# Side-chain changes in a nanobody against a FaeA/PapI family regulator

The target is a FaeA/PapI family transcriptional regulator from Escherichia.

Target sequence: MWKEENTGADICERILLWMVHQRFQYGKIFLRIQNIASAMNMTAREVREYLDILLLSGAVGCTPFSPGASELWFITESVSDFICSGRADECDL

Starting nanobody, numbered sequentially along the chain: QVQLQESGGGLVQPGGSLRLSCTASESLNSIVRMGWYRQISGKERELVARITLLANIIDYSDSVKGRFTITRDNTKNTVYLQMNSLKRGDTAVYYCNARTLRGGILNDIWGQGTQVTVSS

Folding the sequences together gives this model.
């Protein structure tokens, strides 16, 4: 049995792939940080650290800050284009 | 089905360098992560280095940080592992790994492995 380690990069991958799933299976483009945190079994503070890494890498974006609004996170066009290239049956846009 | 072709292993003296290559048989459109693991004789397979292709995020084990560098060539579906300042403890079989996403299902694909031996 191969040993898997949970690293910061591994956590970023899980978050990103979950967000991809939401976009293409359920049409959920914008995701509240609380929903991401719940899906990862993490607090919002914990998941935010990884979302910031993904943001800096260009894989996700966050909506502009608005008073009284929850943070909304989304996969970027570069990620959606990567997923859809050569996967036409998974991208029924 | 994606297949991986590894190359670049061999025998080297301590302090030397080797460069491993791993090429995927298909374009990267279904591959979300590539990397290198190694199995030191008598031990479990362990992470060496990997890169998420979606986000270009790189992860190294502590034992190789500063000595090994993973890079990718998007035009050739290839990742490289530059191994510098090699030590006897780096002797292992090195395996390329690719993680694929198809139909919402993740799969890990493994190469056959290449021997790296660090010995005087």
């Amino acid at each position: 049995m191969w040993k898997e380690e949970n690293t910061g990069a591994d956590i970023c991958e899980r978050i990103l792939l979950w967000m991809v799933h939401q976009r293409f299976q359920y049409g959920k483009i914008f995701l509240r940080i609380q929903n991401i945190a719940s899906a990862m079994n993490m607090t919002a503070r914990e998941v935010r650290e990884y979302l910031d890494i993904l943001l800096l890498s260009g894989a996700v974006g966050c909506t502009p800050f608005s008073p009284g609004a929850s943070e909304l996170w989304f996969i970027t066009e570069s990620v959606s284009d990567f997923i859809c290239s050569g996967r036409a049956d998974e991208c029924d846009l | 089905q994606v297949q991986l072709q590894e190359s670049g292993g061999g025998l080297v003296q301590p302090g030397g360098s080797l460069r491993l290559s791993c090429t995927a048989s298909e374009s990267l459109n279904s591959i979300v992560r590539m990397g290198w693991y190694r199995q030191i004789s008598g031990k479990e397979r362990e992470l060496v280095a990997r890169i998420t292709l979606l986000a270009n995020i790189i992860d190294y084990s502590d034992s190789v940080k500063g000595r090994f560098t993973i890079t990718r060539d998007n035009t050739k579906n290839t990742v490289y592992l530059q191994m510098n300042s090699l030590k006897r403890g780096d002797t292992a079989v090195y395996y390329c790994n690719a993680r694929t996403l198809r139909g919402g299902i993740l799969n890990d694909i493994w190469g056959q492995g290449t021997q790296v031996t660090v010995s005087s």

All structures and binding effects described here are computed rather than measured.

1. Thr52 in the binder's CDR2 is changed to Ile, in a design with no reliable pose on the target. The change greatly raises predicted affinity, and the variant becomes the parent. Ile52 packs against target Glu13, where its larger, nonpolar side chain may help seat the loop on the helix.

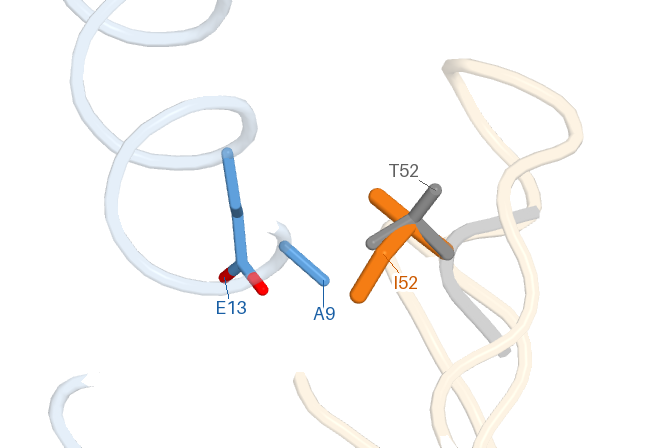
Thr52 to Ile near Ala9 and Glu13, with the old side chain gray, the new one orange and target residues blue. Here and below, any dashes link polar atoms that lie close in one sampled model; the text goes by what most predictions agree on, which may be fewer bonds.

2. This variant combines Asn29 to Pro (CDR1), Leu54 to Gln (CDR2) and Arg102 to Glu (CDR3). Leu54 packs against target Leu16, Val79, Phe82 and Ile83, while Asn29 grazes Phe82 and Ser85, and Arg102 grazes Arg87, Asp89 and Glu90. Predicted affinity decreases sharply, and the parent stays. No reliable pose remains. A polar amide in a hydrophobic patch, an acid beside acids and a constraining proline are all possible causes.

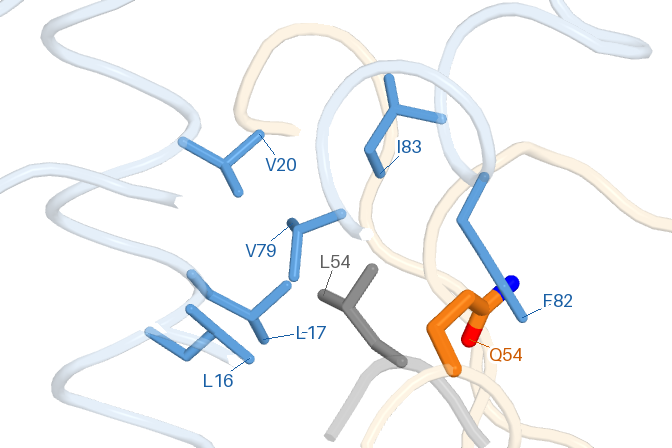
Leu54 to Gln, overlaid on the parent's pose, near target Leu16, Val79, Phe82 and Ile83.

3. Asp59 in CDR2, which hydrogen-bonds to target Thr7 and packs against Thr7 and Ala9, is changed to Ser. This is predicted to be unfavorable for binding and is dropped. Ser59 only brushes Ala9, and binder Arg50 also loses its bond to Thr7, suggesting that the carboxylate organizes a small polar network.

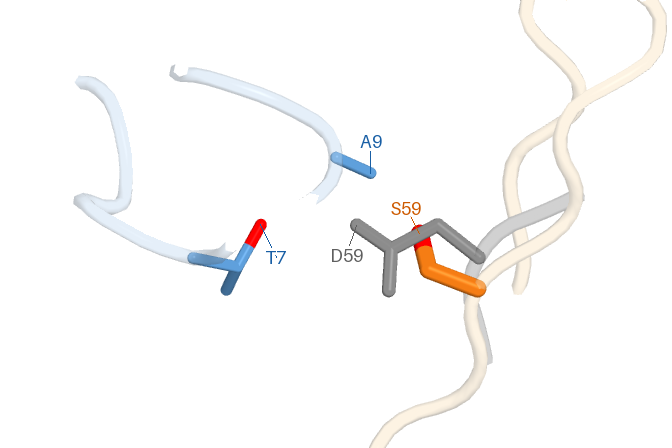
Asp59 to Ser beside target Thr7 and Ala9.

4. Leu106 in CDR3, resting on target Leu17, is changed to Phe. The sequence is modelled to bind more loosely and is set aside. Phe106 still meets Leu17, while binder Val32 loses contact with target Glu13. The contacts offer no clear explanation.

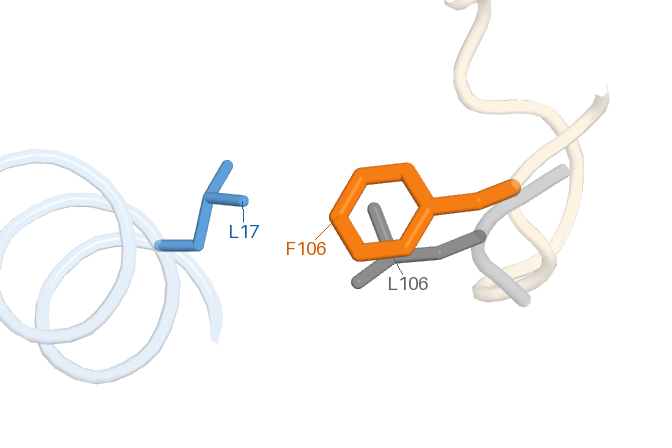
Leu106 to Phe beside target Leu17.

5. Asp59, the partner of target Thr7 and Ala9, is changed to Tyr. The variant is the weaker predicted binder, so the parent remains. The ring only skims target Glu4 and Ala9, and both hydrogen bonds to Thr7 vanish again. Bulk apparently cannot replace the carboxylate.

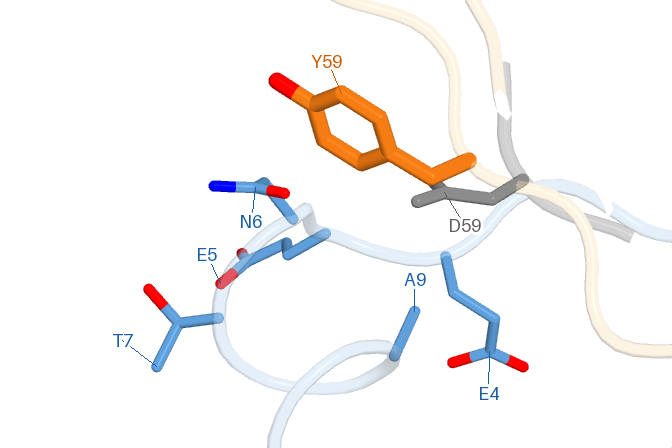
Asp59 to Tyr near target Glu4, Thr7 and Ala9.

6. Binder Leu54, on target Leu16, Val79, Phe82 and Ile83, is changed to Ile. This keeps predicted affinity near baseline, and the parent is retained. The isomer reaches the same residues, probably explaining the tolerance, although binder contacts with target Trp2 and Arg87 are lost elsewhere.

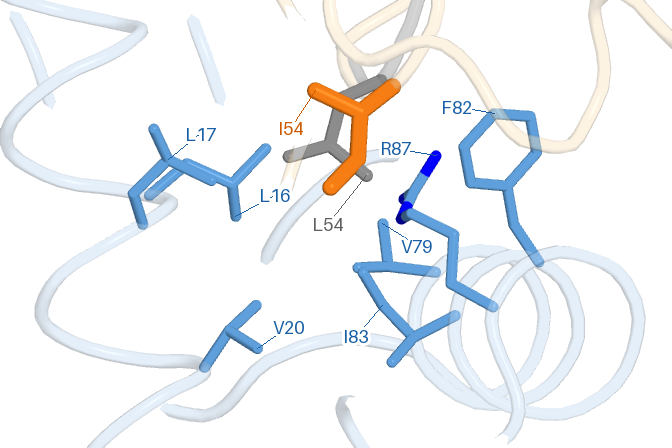
Leu54 to Ile among target Leu16, Val79, Phe82 and Ile83.

7. In CDR3, Leu101 to Tyr accompanies Leu106 to Thr. Leu101 makes a backbone hydrogen bond with target Arg87, and Leu106 packs against Leu17. Predicted affinity increases, and both changes enter the parent. Tyr101 lies on target Leu17, Val20 and Ile83, while Thr106 retains only light contact with Leu17. Wider hydrophobic coverage is a plausible reason, though neither change is isolated.

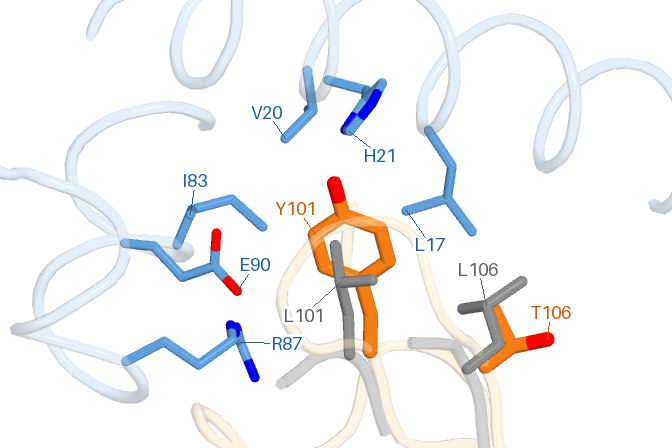
Leu101 to Tyr and Leu106 to Thr near target Leu17, Val20 and Ile83.

8. Arg50 to Ser in CDR2 is paired with Tyr101 to Met. Arg50 hydrogen-bonds to target Thr7, and Tyr101 covers Leu17, Val20 and Ile83. The pair is predicted to be highly unfavorable and is discarded. Ser50 makes no lasting contact, and Met101 gives up Ile83 while forming a backbone bond to Arg87. Either the polar or the hydrophobic loss could be responsible.

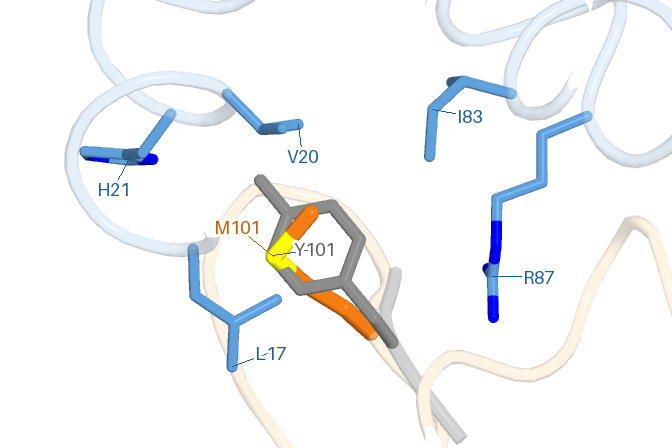
Tyr101 to Met near target Leu17, Val20, Ile83 and Arg87.

9. Leu54 to Ile is now tried in the parent carrying Tyr101 and Thr106, where the leucine touches target Leu16, Leu17, Val79, Phe82 and Ile83. The sequence is computed to bind more tightly and becomes the parent. Ile54 keeps all these contacts except Leu17, and binder Arg102 gains a salt bridge with target Glu90. Since this change was earlier about neutral, its benefit seems to depend on the altered CDR3.

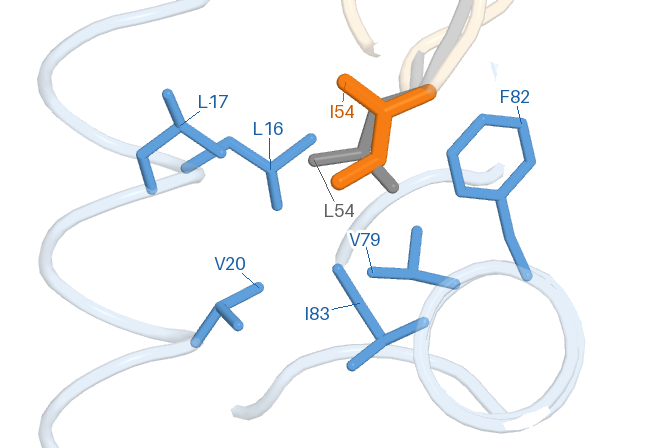
Leu54 to Ile near target Leu16, Leu17, Val79, Phe82 and Ile83.

10. Ala55 in CDR2, whose backbone hydrogen-bonds to target Ser57, is changed to Leu. The variant is by far the weaker predicted binder and is dropped. Leu55 reaches target Cys12, Leu16 and Leu54, but the backbone bond disappears and binder Ile57 leaves Cys12 and Ser57. The larger side chain probably pushes the loop out of place.

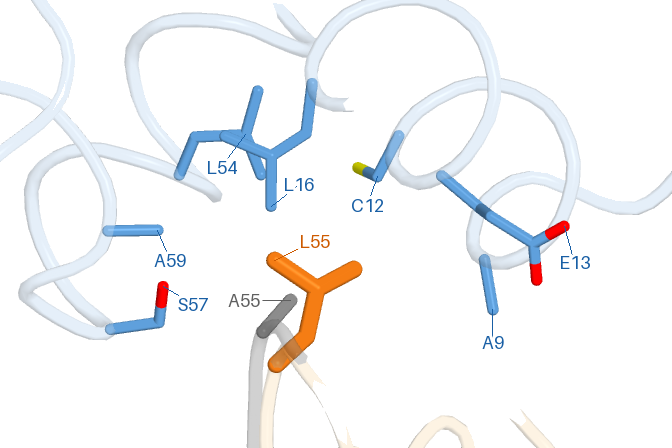
Ala55 to Leu near target Cys12, Leu16, Leu54 and Ser57.

11. Asn29 to Thr, Leu53 to Phe and Asp59 to Ile are made together. Asn29 hydrogen-bonds to target Ser85 and Arg87, Leu53 in CDR2 rests on Phe82, and Asp59 meets Thr7 and Ala9. The combination lowers predicted affinity, leaving the parent in place. Contacts with Arg87, Phe82 and Ala9 persist, but the bonds to Ser85 and Thr7 are gone, which may account for the decline.

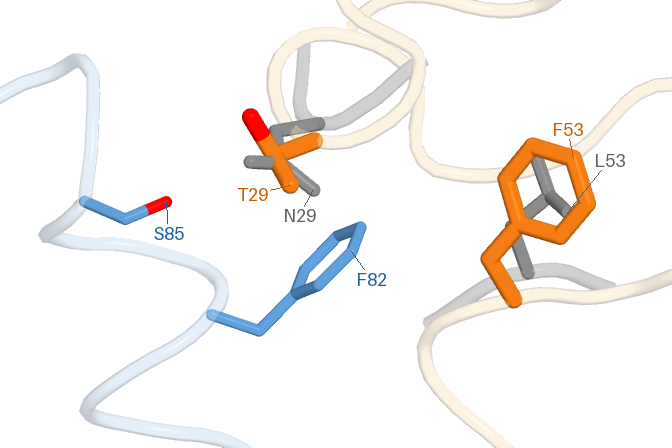
Asn29 to Thr and Leu53 to Phe near target Phe82 and Ser85.

12. This variant carries Val32 to Ser (CDR1), Ile54 to Arg and Tyr101 to Val. The original residues together cover target Leu16, Leu17, Val20, Val79, Phe82 and Ile83. Predicted affinity decreases steeply, and none is kept. Ser32 hydrogen-bonds to target Glu13, but Arg54 retains only Phe82 and Ile83, and Val101 scarcely reaches Leu17. Lost hydrophobic packing likely outweighs the polar gain.

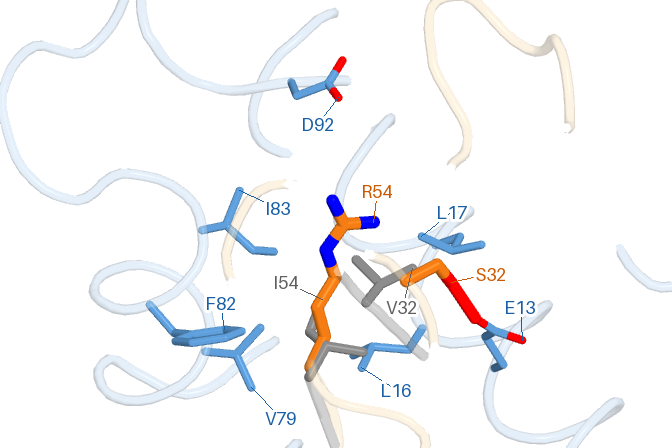
Ile54 to Arg and Val32 to Ser near target Glu13, Leu17, Phe82 and Ile83.

13. Met34 in CDR1, with no persistent target contact, is changed to Ile. This is computed to be unfavorable, and the parent stays. Ile34 makes no contact either, yet binder Asn29, Arg33 and Leu53 lose target Arg87, Asp10 and Phe82, respectively. The effect is presumably indirect, through loop shape.

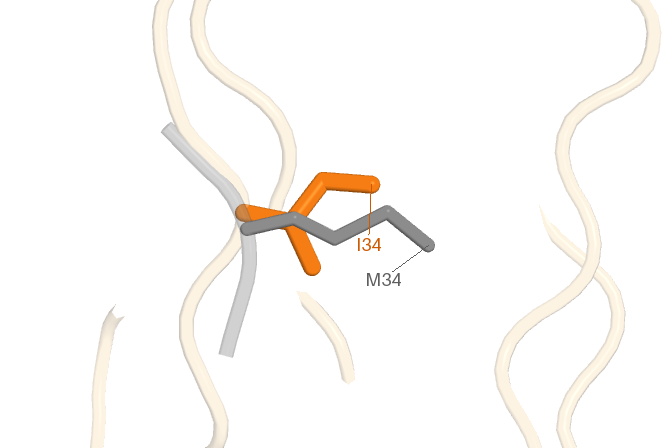
Met34 to Ile, with no target residue close enough to show.

14. Within CDR2, Arg50 to Trp, Ile57 to Ser and Asp59 to Asn are combined. Arg50 and Asp59 hydrogen-bond to target Thr7, and Ile57 packs against Cys12 and Ser57. The sequence is predicted to bind much more loosely and is discarded. Trp50 rests on target Ala9 and Asp10, Asn59 keeps only Ala9, and the new serine loses contact. The added packing seems a poor substitute for the lost interactions.

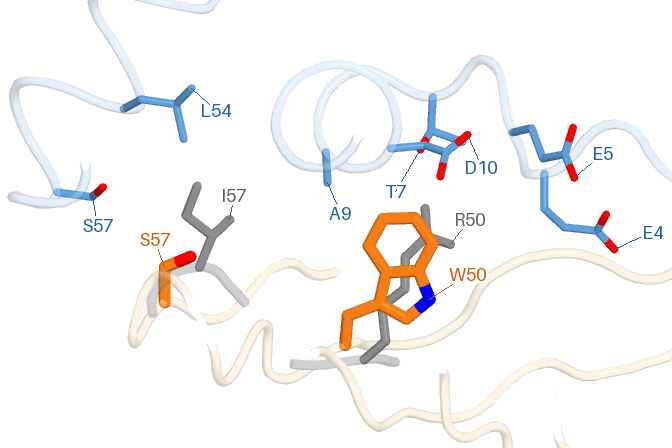
Arg50 to Trp and Ile57 to Ser near target Thr7, Ala9, Asp10 and Ser57.

15. Ile31 to Ser (CDR1) joins Arg50 to Phe and Ile54 to Gln. Ile31 grazes target Phe82 and Arg87, Arg50 bonds to Thr7, and Ile54 occupies the hydrophobic patch. The variant is much the weaker predicted binder and is not kept. Ser31 brushes only Phe82, Phe50 trades Thr7 for Ala9 and Asp10, and Gln54 loses Leu16 and Ile83. CDR1 also loses its backbone bonds to Arg87, so several losses probably contribute.

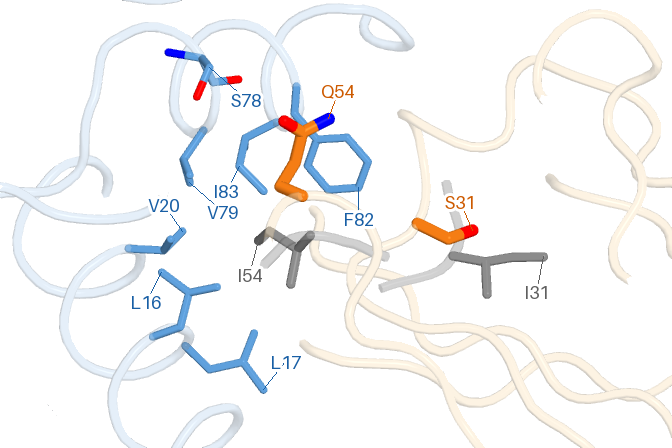
Ile54 to Gln and Ile31 to Ser near target Leu16, Val79, Phe82 and Ile83.

16. Asn29 to Ser, Ile57 to Leu and Arg99 to Leu (CDR3) are combined. Asn29 bonds to target Ser85 and Arg87, Ile57 contacts Cys12 and Ser57, and Arg99 forms salt bridges with Glu4 and Glu13. Together they lower predicted affinity, and the parent remains. Ser29 keeps Ser85 but loses Arg87, Leu57 adds target Ile53, and the pose shifts. Leu99 cannot pair with acids, a likely cost on this negatively charged surface.

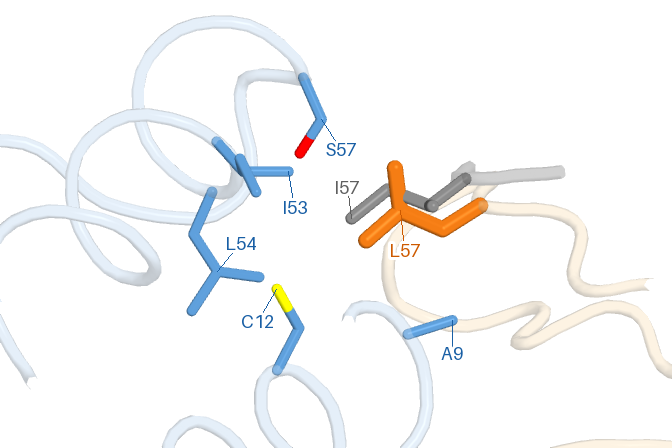
Ile57 to Leu near target Cys12, Ile53 and Ser57.

17. Ile31, lightly touching target Phe82 and Arg87, is changed to Gly. Predicted affinity decreases greatly, and the change is dropped. Gly31 still skims Phe82, but the pose moves, binder Asn29 and Ser30 lose their backbone bonds to Arg87, and Arg33 parts from target Asp10. Glycine may leave CDR1 too flexible.

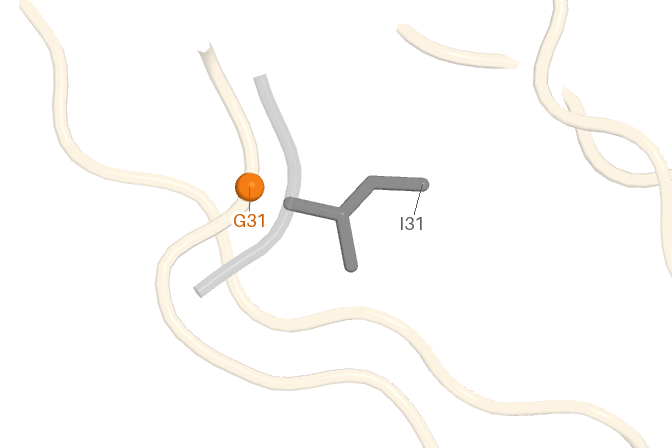
Ile31 to Gly, with no target residue near enough to show.

18. Ile31 to Gln, Met34 to Ile and Ile58 to Leu (CDR2) are made together. Only Ile31 touches the target, lightly, at Phe82 and Arg87. The combination is predicted to be favorable and becomes the parent. Gln31 keeps those light contacts, the other two make none, and binder framework Tyr37 gains packing against target Trp2. The contacts explain little, and since Met34 to Ile alone lowered predicted affinity, context evidently matters.

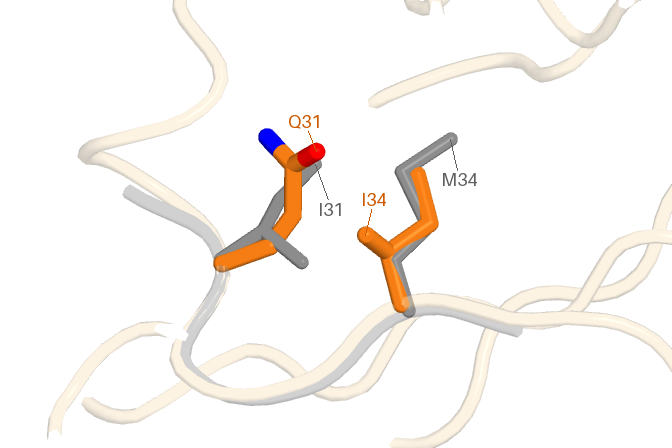
Ile31 to Gln and Met34 to Ile, with no target residue in range.

Variant 18 is the best design overall, with a confidently modelled interface and far stronger predicted binding than the start. It carries Gln31, Ile34, Ile52, Ile54, Leu58, Tyr101 and Thr106.

Final sequence: QVQLQESGGGLVQPGGSLRLSCTASESLNSQVRIGWYRQISGKERELVARIILIANILDYSDSVKGRFTITRDNTKNTVYLQMNSLKRGDTAVYYCNARTYRGGITNDIWGQGTQVTVSS

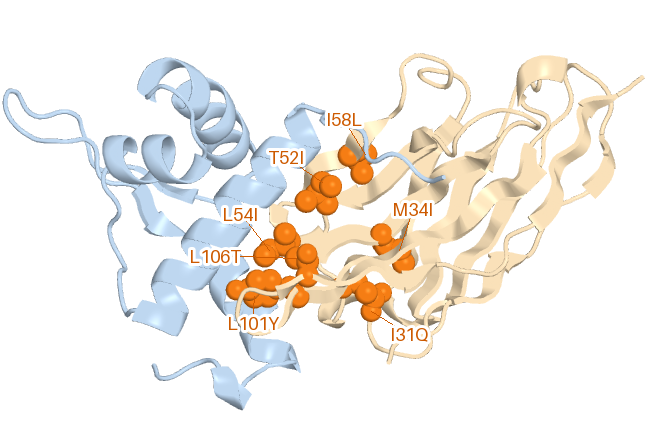
The final complex, with the target pale blue, the binder pale orange and side chains that differ from the start as orange spheres.

The predictions favor hydrophobic coverage of target Leu16, Leu17, Val20, Val79, Phe82 and Ile83, supplied by binder Val32, Leu53, Ile54 and Tyr101. Binder Ile52 and Ile57 add aliphatic packing against target Glu13 and Cys12, and framework Tyr37, Arg45 and Trp110 meet target Trp2. Around this core, the modelled interface pairs binder arginines 33, 50 and 99 with the acidic group of target Glu4, Asp10 and Glu13, and Arg102 with Asp89 and Glu90. Binder Asp59 and Arg50 hold target Thr7.

The predictions also favor preserving the backbone bonds from binder Ala55 to target Ser57 and from CDR1 to target Arg87. They argue against bulk at binder position 55, glycine at 31, phenylalanine at 106 and replacing Asp59. Polar residues at 54 and loss of these arginines also appear best avoided, although those changes were tested only in combinations.